# Designing a nanobody against a Leptospiraceae anti-sigma factor antagonist

The target is an anti-sigma factor antagonist from Leptospiraceae, possibly a single domain of the full protein. The site is formed mainly by helices and loops toward its C-terminus, where acidic side chains mingle with hydrophobic ones.

Target sequence: MDVQVKDDIRIIKFSGAILKVDSDEIEKELSKLTQSSVKKIILDLTKVHNICSTALGIFVATKRKLKPMNGDIKVIVVDEDLIQLFEITMLDKVFEIFPDLSAAMEGFQLDEEDSN

Starting nanobody (VHH): QVQLVESGGGLVQAGGSLRLSCAASGRRLSVFDMGWFRQAPGKERDIVAAISNVGGRPYYADSVKGRFTISRDNAKNTVYLQMNSLKPEDTAVYYCNANRNFGLGPEGVVSWGQGTQVTVSS

Structure prediction before any mutation:
Amino acid sequence: MDVQVKDDIRIIKFSGAILKVDSDEIEKELSKLTQSSVKKIILDLTKVHNICSTALGIFVATKRKLKPMNGDIKVIVVDEDLIQLFEITMLDKVFEIFPDLSAAMEGFQLDEEDSN
Amino acid sequence: QVQLVESGGGLVQAGGSLRLSCAASGRRLSVFDMGWFRQAPGKERDIVAAISNVGGRPYYADSVKGRFTISRDNAKNTVYLQMNSLKPEDTAVYYCNANRNFGLGPEGVVSWGQGTQVTVSS
């Protein structure tokens, strides 16, 4: 997984399949971010075609840790099967999902406008 | 911050078709989930169809499944509702909305259009 910085946003890019064996590393990296001053995370799943339930649970837990800090985690997803997974599991009601990075970043801009 | 304008309503005979358009300005529609709602006289505004910003399966109310199709054209910043096999009970003011909660309640709605009248005569 790759980490990119844009302003106060951390963009974490995954690729291929996110398996249970990957979950410990993902949890460690997200915990480092939530224990720092980072409040805005984008999960870029544009090159992901499969994701295990353990990793999804870690993403949900990360969102819960960010909420009292006025932070959030937003998701970019384009794979048709992965979109269907979010719908079936109702994770599309937990996370705001977006078709590209520009839209996800605009989602954070809207959050700032609403808080005024 | 997004303005929505519906068009394409009118009077049509039962069994006929109409296509509604919802044109957006001020912000790209790819940020929002979009929905069509309708309100008949003396009734509450009810969901008709919804489409996510990521292109998942559209939602349709049971009363319109198989007859209505929601679609979006992000290049034209427009959402459509194709209405076929229209019935007198489809008569209503049709509204589009932009929301951040896939049409699940008024809390997620960012903007409503002004509405367009659809009247289906028997």

Residues are numbered sequentially along each chain, without an antibody numbering scheme. All structures and changes in binding described here come from prediction, and none from experiment.

At the start, the nanobody's CDR1 lies along the target helix carrying Glu106, Leu110 and Glu113, CDR2 meets the loop around Ile97, and CDR3 reaches into an acidic cluster. Each design makes one swap in the parent sequence, meaning the best sequence so far, which changes only when a swap improves on it.

1. The design has aspartate in place of Arg27, a CDR1 residue that rests on the target's Leu110 and forms a salt bridge with Glu113. The modelled interaction gets weaker. Aspartate makes neither contact and sits near the target's Glu106, so repulsion probably adds to the loss.

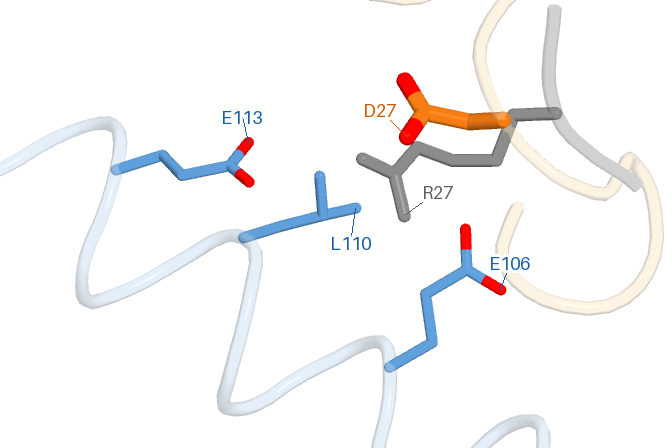
Arg27 to aspartate near the target's Glu106, Leu110 and Glu113, with the old side chain gray, the new one orange and target residues blue. Here and below, any dashes link polar atoms that lie close in one sampled model; some don't hold up in repeat predictions, and the text doesn't count them.

2. Lysine goes in place of Arg57, which in CDR2 only grazes the target's Gln84 and Glu87. The modelled interface is essentially unchanged. Lysine just brushes Glu87. Elsewhere, the binder's Arg28 pairs with target Asp100 and its Val31 meets Ala103, to no evident benefit.

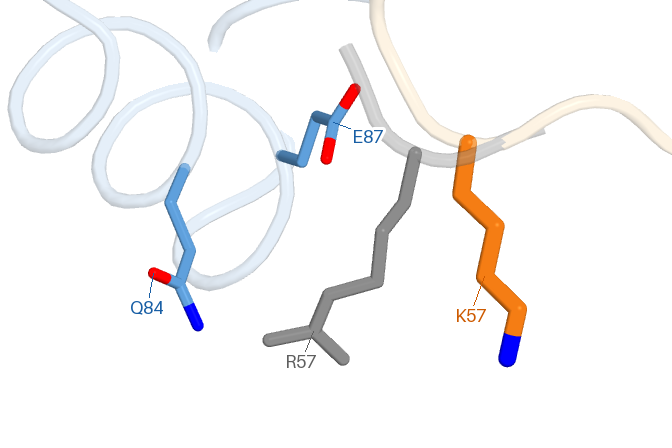
Arg57 to lysine, with the target's Gln84 and Glu87.

3. Isoleucine is tried in place of Val54, the CDR2 residue nestled among the target's Ile83, Ile97, Phe98 and Pro99. This is expected to hurt. Isoleucine loses Pro99 while keeping the rest, suggesting that this hydrophobic patch does not easily accommodate an extra carbon.

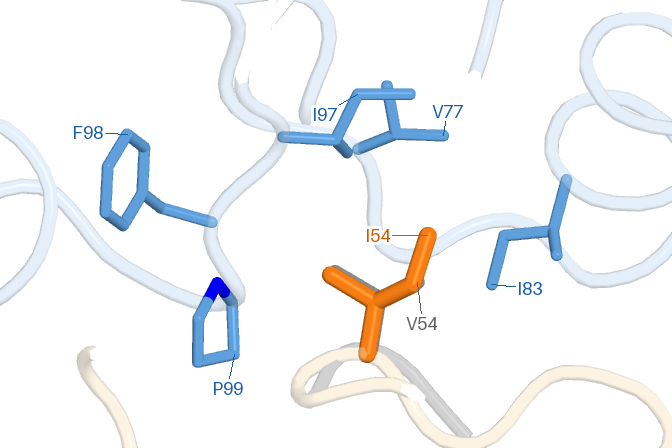
Val54 to isoleucine, with the target's Ile83, Ile97, Phe98 and Pro99.

4. In CDR3, aspartate stands in place of Phe102, which makes only glancing contact with the target's Lys93. Predicted binding holds about level. Aspartate stays just as loosely associated and forms no salt bridge with the lysine, so the ring apparently contributes little.

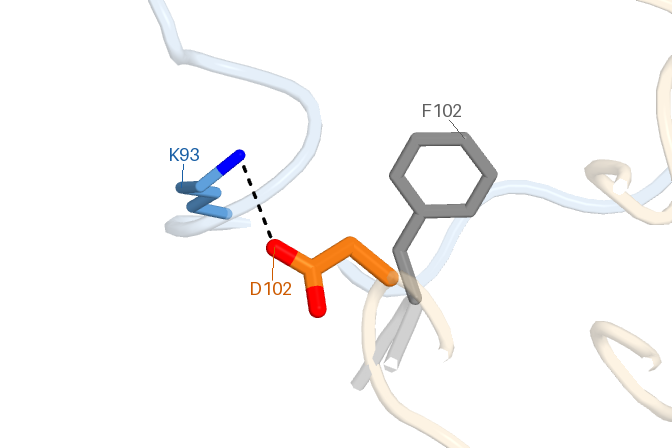
Phe102 to aspartate, with the target's Lys93.

5. Glutamate in place of Arg57 reverses the binder's charge at the fringe of the target's Gln84 and Glu87. The modelled interaction stays much the same. Glutamate scarcely reaches Glu87, and the neighboring adjustments seen with lysine recur. The position seems too peripheral for charge to matter.

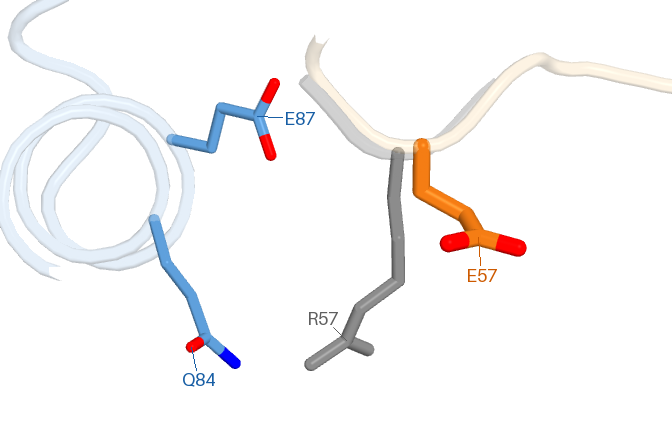
Arg57 to glutamate, with the target's Gln84 and Glu87.

6. This design puts histidine in place of Arg100. That CDR3 arginine forms salt bridges with the target's Glu96, Asp111 and Asp114, hydrogen-bonds to the Gly107 backbone and leans on Leu110, despite the nearby positive charge of Lys74. The modelled interface deteriorates sharply, and the nanobody can no longer be placed reliably. Histidine, shorter and mostly neutral, presumably cannot satisfy the acidic cluster.

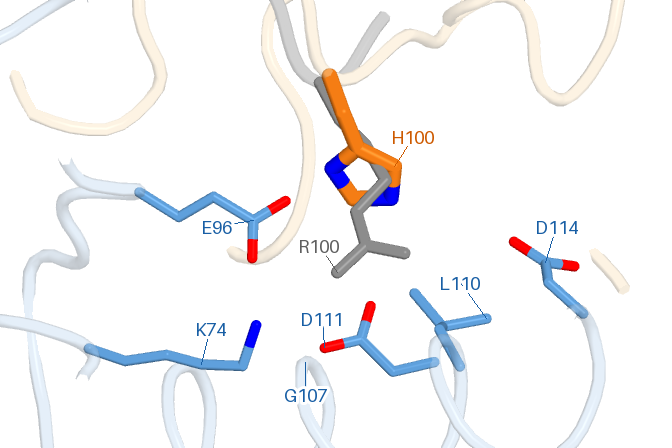
Arg100 to histidine, with the target's Glu96, Gly107, Asp111 and Asp114.

7. Serine goes in place of Val31, a CDR1 residue lying against the target's Glu106. The result is expected to be a weaker binder. Serine hydrogen-bonds to Glu106, and the binder's Arg28 picks up target Asp100, but these polar contacts apparently fail to repay the lost nonpolar packing.

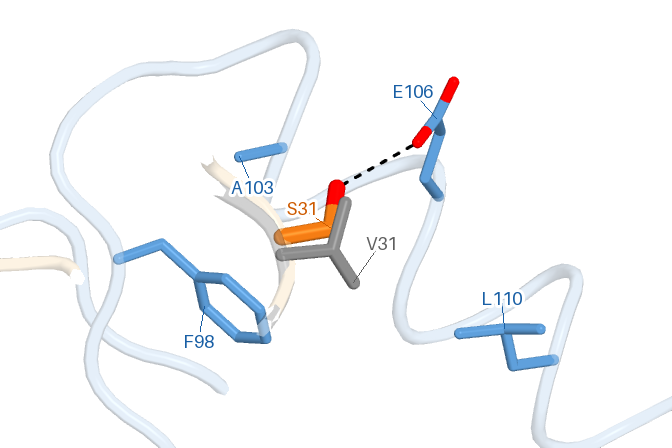
Val31 to serine, with the target's Ala103, Glu106 and Leu110.

8. With serine in place of Val54, the swap falls on the binder's contact with the target's Ile83, Ile97, Phe98 and Pro99. The modelled interaction weakens. Serine retains only Ile97 and is probably too small and polar to cover the patch. New contacts from the binder's Arg28 and Val31 do not compensate.

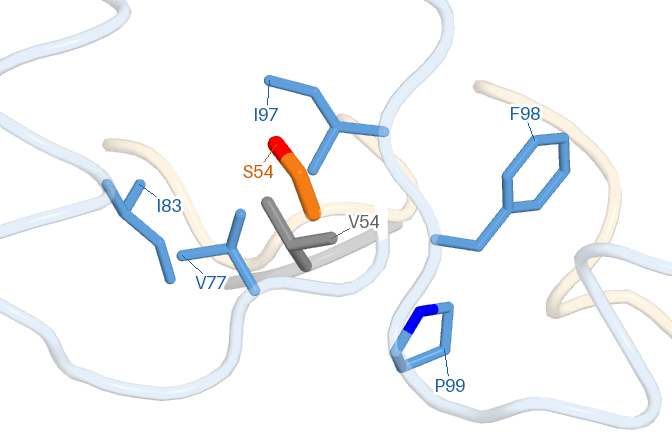
Val54 to serine, with the target's Ile83, Ile97, Phe98 and Pro99.

9. Tyrosine is tried in place of Arg27, which touches the target's Leu110 and pairs with Glu113. The modelled interface improves, and Tyr27 enters the parent sequence. The tyrosine lies across Glu106, Gln109, Leu110 and Glu113 and hydrogen-bonds to the last. The binder's Arg28 also gains a backbone hydrogen bond to Glu106, and its Val31 reaches Ala103. Broader coverage of the helix likely outweighs the lost salt bridge.

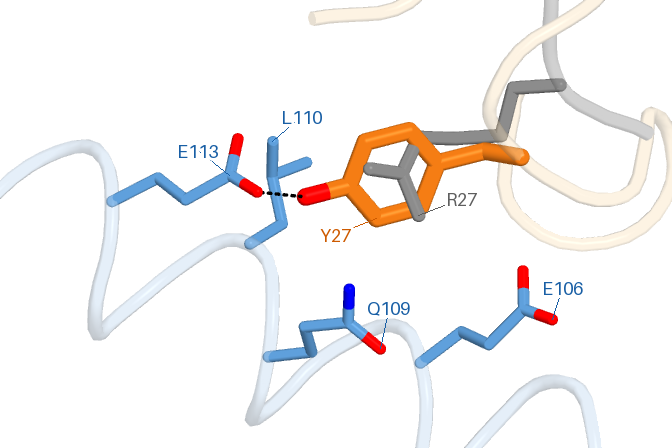
Arg27 to tyrosine, with the target's Glu106, Gln109, Leu110 and Glu113.

10. Lysine in place of Arg100 keeps a positive charge where the binder meets the target's Glu96, Gly107, Leu110, Asp111 and Asp114. The swap is expected to hurt. Lysine still pairs with both aspartates and touches Leu110, but merely packs against Glu96 and loses the Gly107 hydrogen bond. Arginine's broad guanidinium group seems able to serve more partners than a single amine.

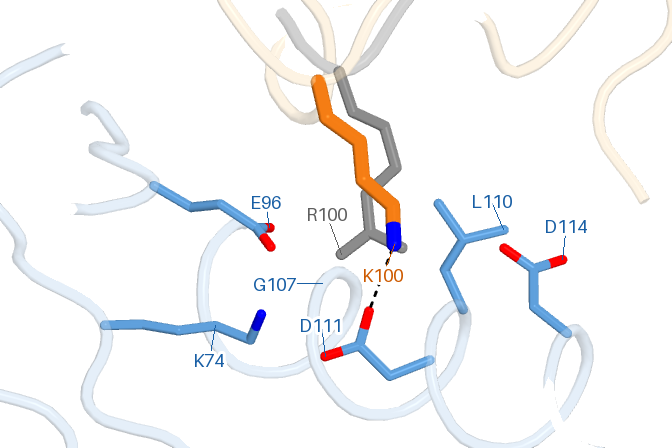
Arg100 to lysine, with the target's Glu96, Gly107, Asp111 and Asp114.

11. Alanine goes in place of Val54, the binder residue seated on the target's Ile83, Ile97, Phe98 and Pro99. The modelled interaction gets much weaker, with no dependable docking arrangement. A lone methyl probably leaves the patch underfilled, though it is unclear why this costs so much when serine still docks.

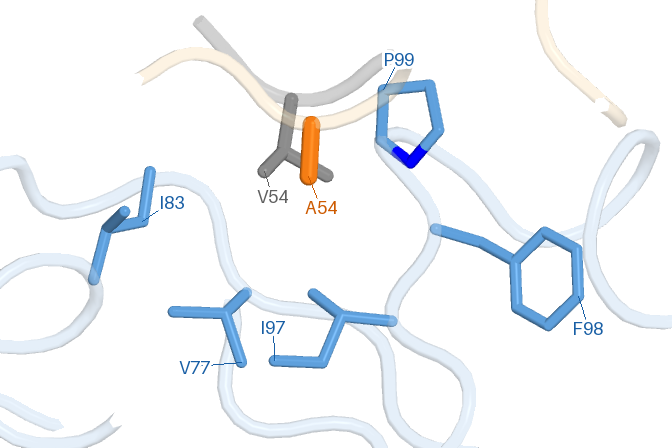
Val54 to alanine, with the target's Ile83, Ile97, Phe98 and Pro99.

12. The design has glycine in place of Arg28, which in CDR1 lies against the target's Ser102 and holds Glu106 by a salt bridge and a backbone hydrogen bond. Predicted binding hardly moves. Glycine keeps only the backbone bond, so the side chain appears dispensable.

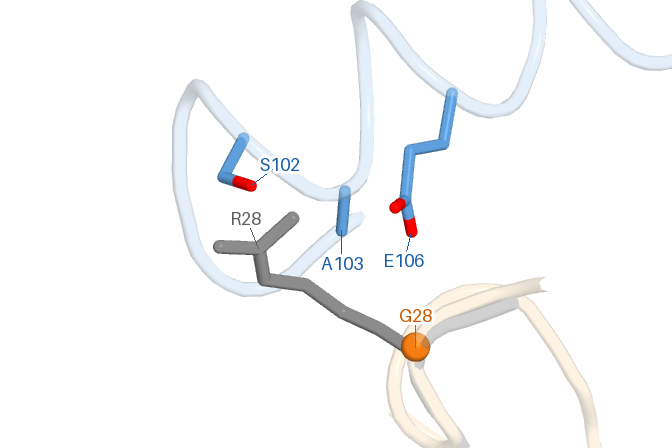
Arg28 to glycine, with the target's Ser102, Ala103 and Glu106.

13. Leucine stands in place of Tyr27, which spans the target's Glu106, Gln109, Leu110 and Glu113. This is expected to be a much weaker binder. Leucine finds no lasting contact, and the binder also loses backbone hydrogen bonds from Gln1 to Glu113 and from Arg28 to Glu106. The tyrosine may help seat this whole edge of the nanobody.

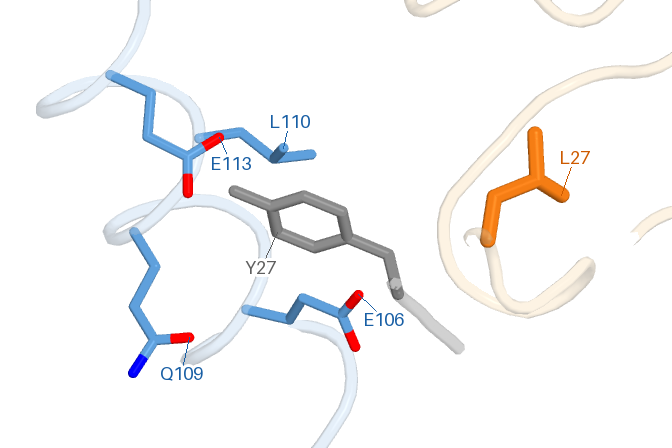
Tyr27 to leucine, with the target's Glu106, Gln109, Leu110 and Glu113.

14. Leucine is tried in place of Arg100, the binder's partner for the target's Glu96, Asp111 and Asp114. The modelled interface deteriorates severely, leaving no trustworthy pose. Leucine offers those carboxylates neither charge nor hydrogen bonds, which fits the order at this position: arginine, then lysine, then the largely or wholly uncharged residues.

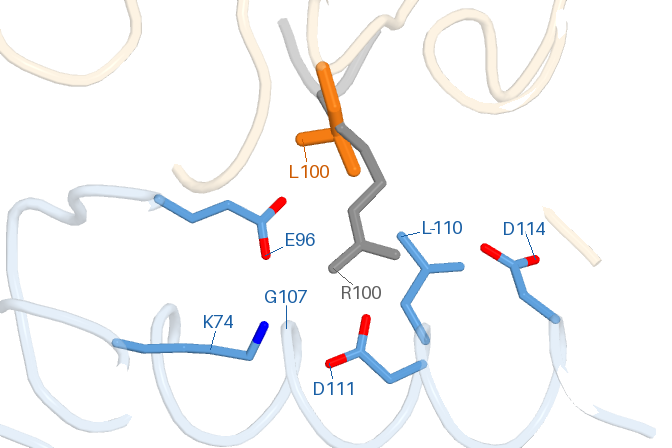
Arg100 to leucine, superimposed on the earlier design's pose, with the target's Glu96, Asp111 and Asp114.

15. In CDR1, phenylalanine goes in place of Ser30, which rests against the target's Pro99. The modelled interaction gets far weaker. The ring still touches Pro99, while the binder's Arg28 trades its packing on Ser102 for a hydrogen bond and pairs with target Asp100. Crowding is possible, but the contacts do not explain so large a loss.

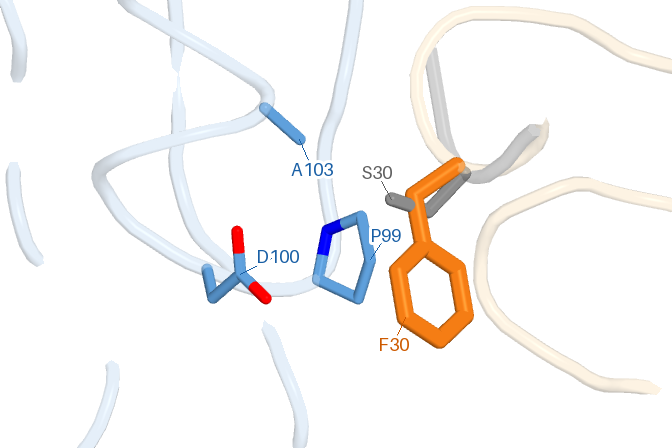
Ser30 to phenylalanine, with the target's Pro99, Asp100 and Ala103.

16. This design puts arginine in place of Phe102, whose contact in the current parent sequence is a backbone hydrogen bond to the target's Lys93. The swap is expected to help, and Arg102 joins Tyr27 in the parent sequence. Arginine keeps that bond, forms salt bridges with Glu87 and Asp92, and packs against Asp92 and Ile97. Its length and positive charge likely recruit acids that neither phenylalanine nor aspartate engages.

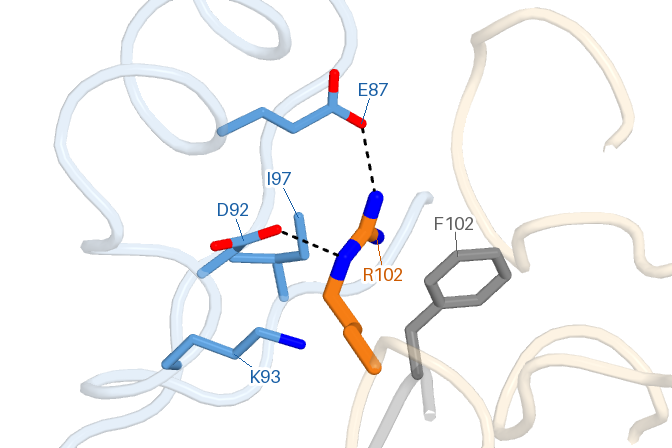
Phe102 to arginine, with the target's Glu87, Asp92, Lys93 and Ile97.

17. Leucine goes in place of Phe32, the CDR1 ring pressed against the target's Leu110. The modelled interface deteriorates markedly. The new side chain hardly reaches Leu110, and the binder's Tyr27 loses Gln109 while its Gln1 lets go of Glu113. The larger ring probably both covers Leu110 and supports the surrounding contacts.

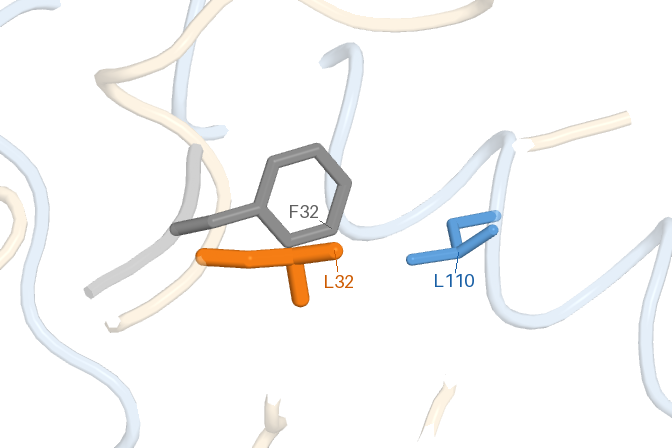
Phe32 to leucine, with the target's Leu110.

18. Phenylalanine in place of Tyr27 removes only the hydroxyl from the binder residue that covers the target's Glu106, Gln109 and Leu110 and hydrogen-bonds to Glu113. The design is expected to bind far more weakly. The ring merely skims Glu106, and the bond from binder Gln1 to Glu113 disappears. The hydroxyl appears to hold the ring against the helix.

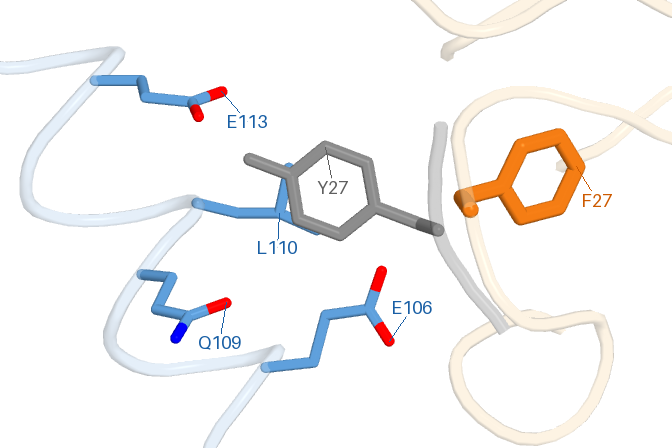
Tyr27 to phenylalanine, with the target's Glu106, Gln109, Leu110 and Glu113.

19. Methionine is tried in place of Tyr27, the binder's contact with the target's Glu106, Gln109, Leu110 and Glu113. The modelled interaction gets weaker. Methionine keeps Glu106 and Leu110 but misses Gln109 and Glu113. Flexibility may let it salvage packing that leucine and phenylalanine lose, without replacing tyrosine's hydrogen bond.

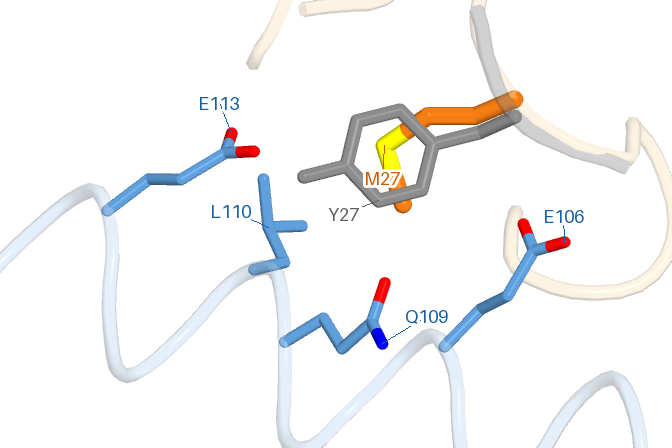
Tyr27 to methionine, with the target's Glu106, Gln109, Leu110 and Glu113.

The best overall is design 16, with tyrosine in place of Arg27 and arginine in place of Phe102. Its interface is predicted with confidence, and it is expected to be a much stronger binder than the starting nanobody.

Final sequence: QVQLVESGGGLVQAGGSLRLSCAASGYRLSVFDMGWFRQAPGKERDIVAAISNVGGRPYYADSVKGRFTISRDNAKNTVYLQMNSLKPEDTAVYYCNANRNRGLGPEGVVSWGQGTQVTVSS

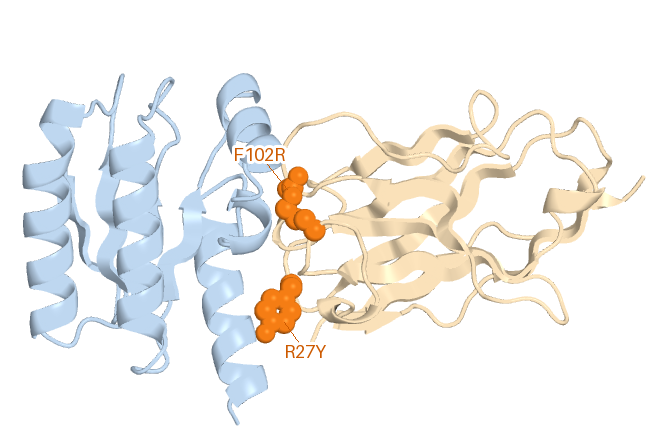
The final complex, with the target pale blue, the binder pale orange and the changed side chains, Tyr27 and Arg102, as orange spheres.

For this target, the predictions favor long, positively charged side chains in CDR3: Arg100 for the target's Glu96, Asp111 and Asp114, and Arg102 for Glu87 and Asp92. In CDR1 they favor Tyr27, offering both a ring and a hydroxyl to the helix around Glu113, with aromatic Phe32 on target Leu110 and nonpolar Val31 against Glu106. In CDR2, valine at 54 best suits the patch formed by the target's Ile83, Ile97, Phe98 and Pro99. Binder positions 28 and 57 tolerate the swaps tried.

The predictions argue against an acidic or purely hydrophobic residue at binder position 27, a bulky ring at 30, serine at 31, leucine at 32, a change of size in either direction at 54, and giving up arginine at 100, even for lysine.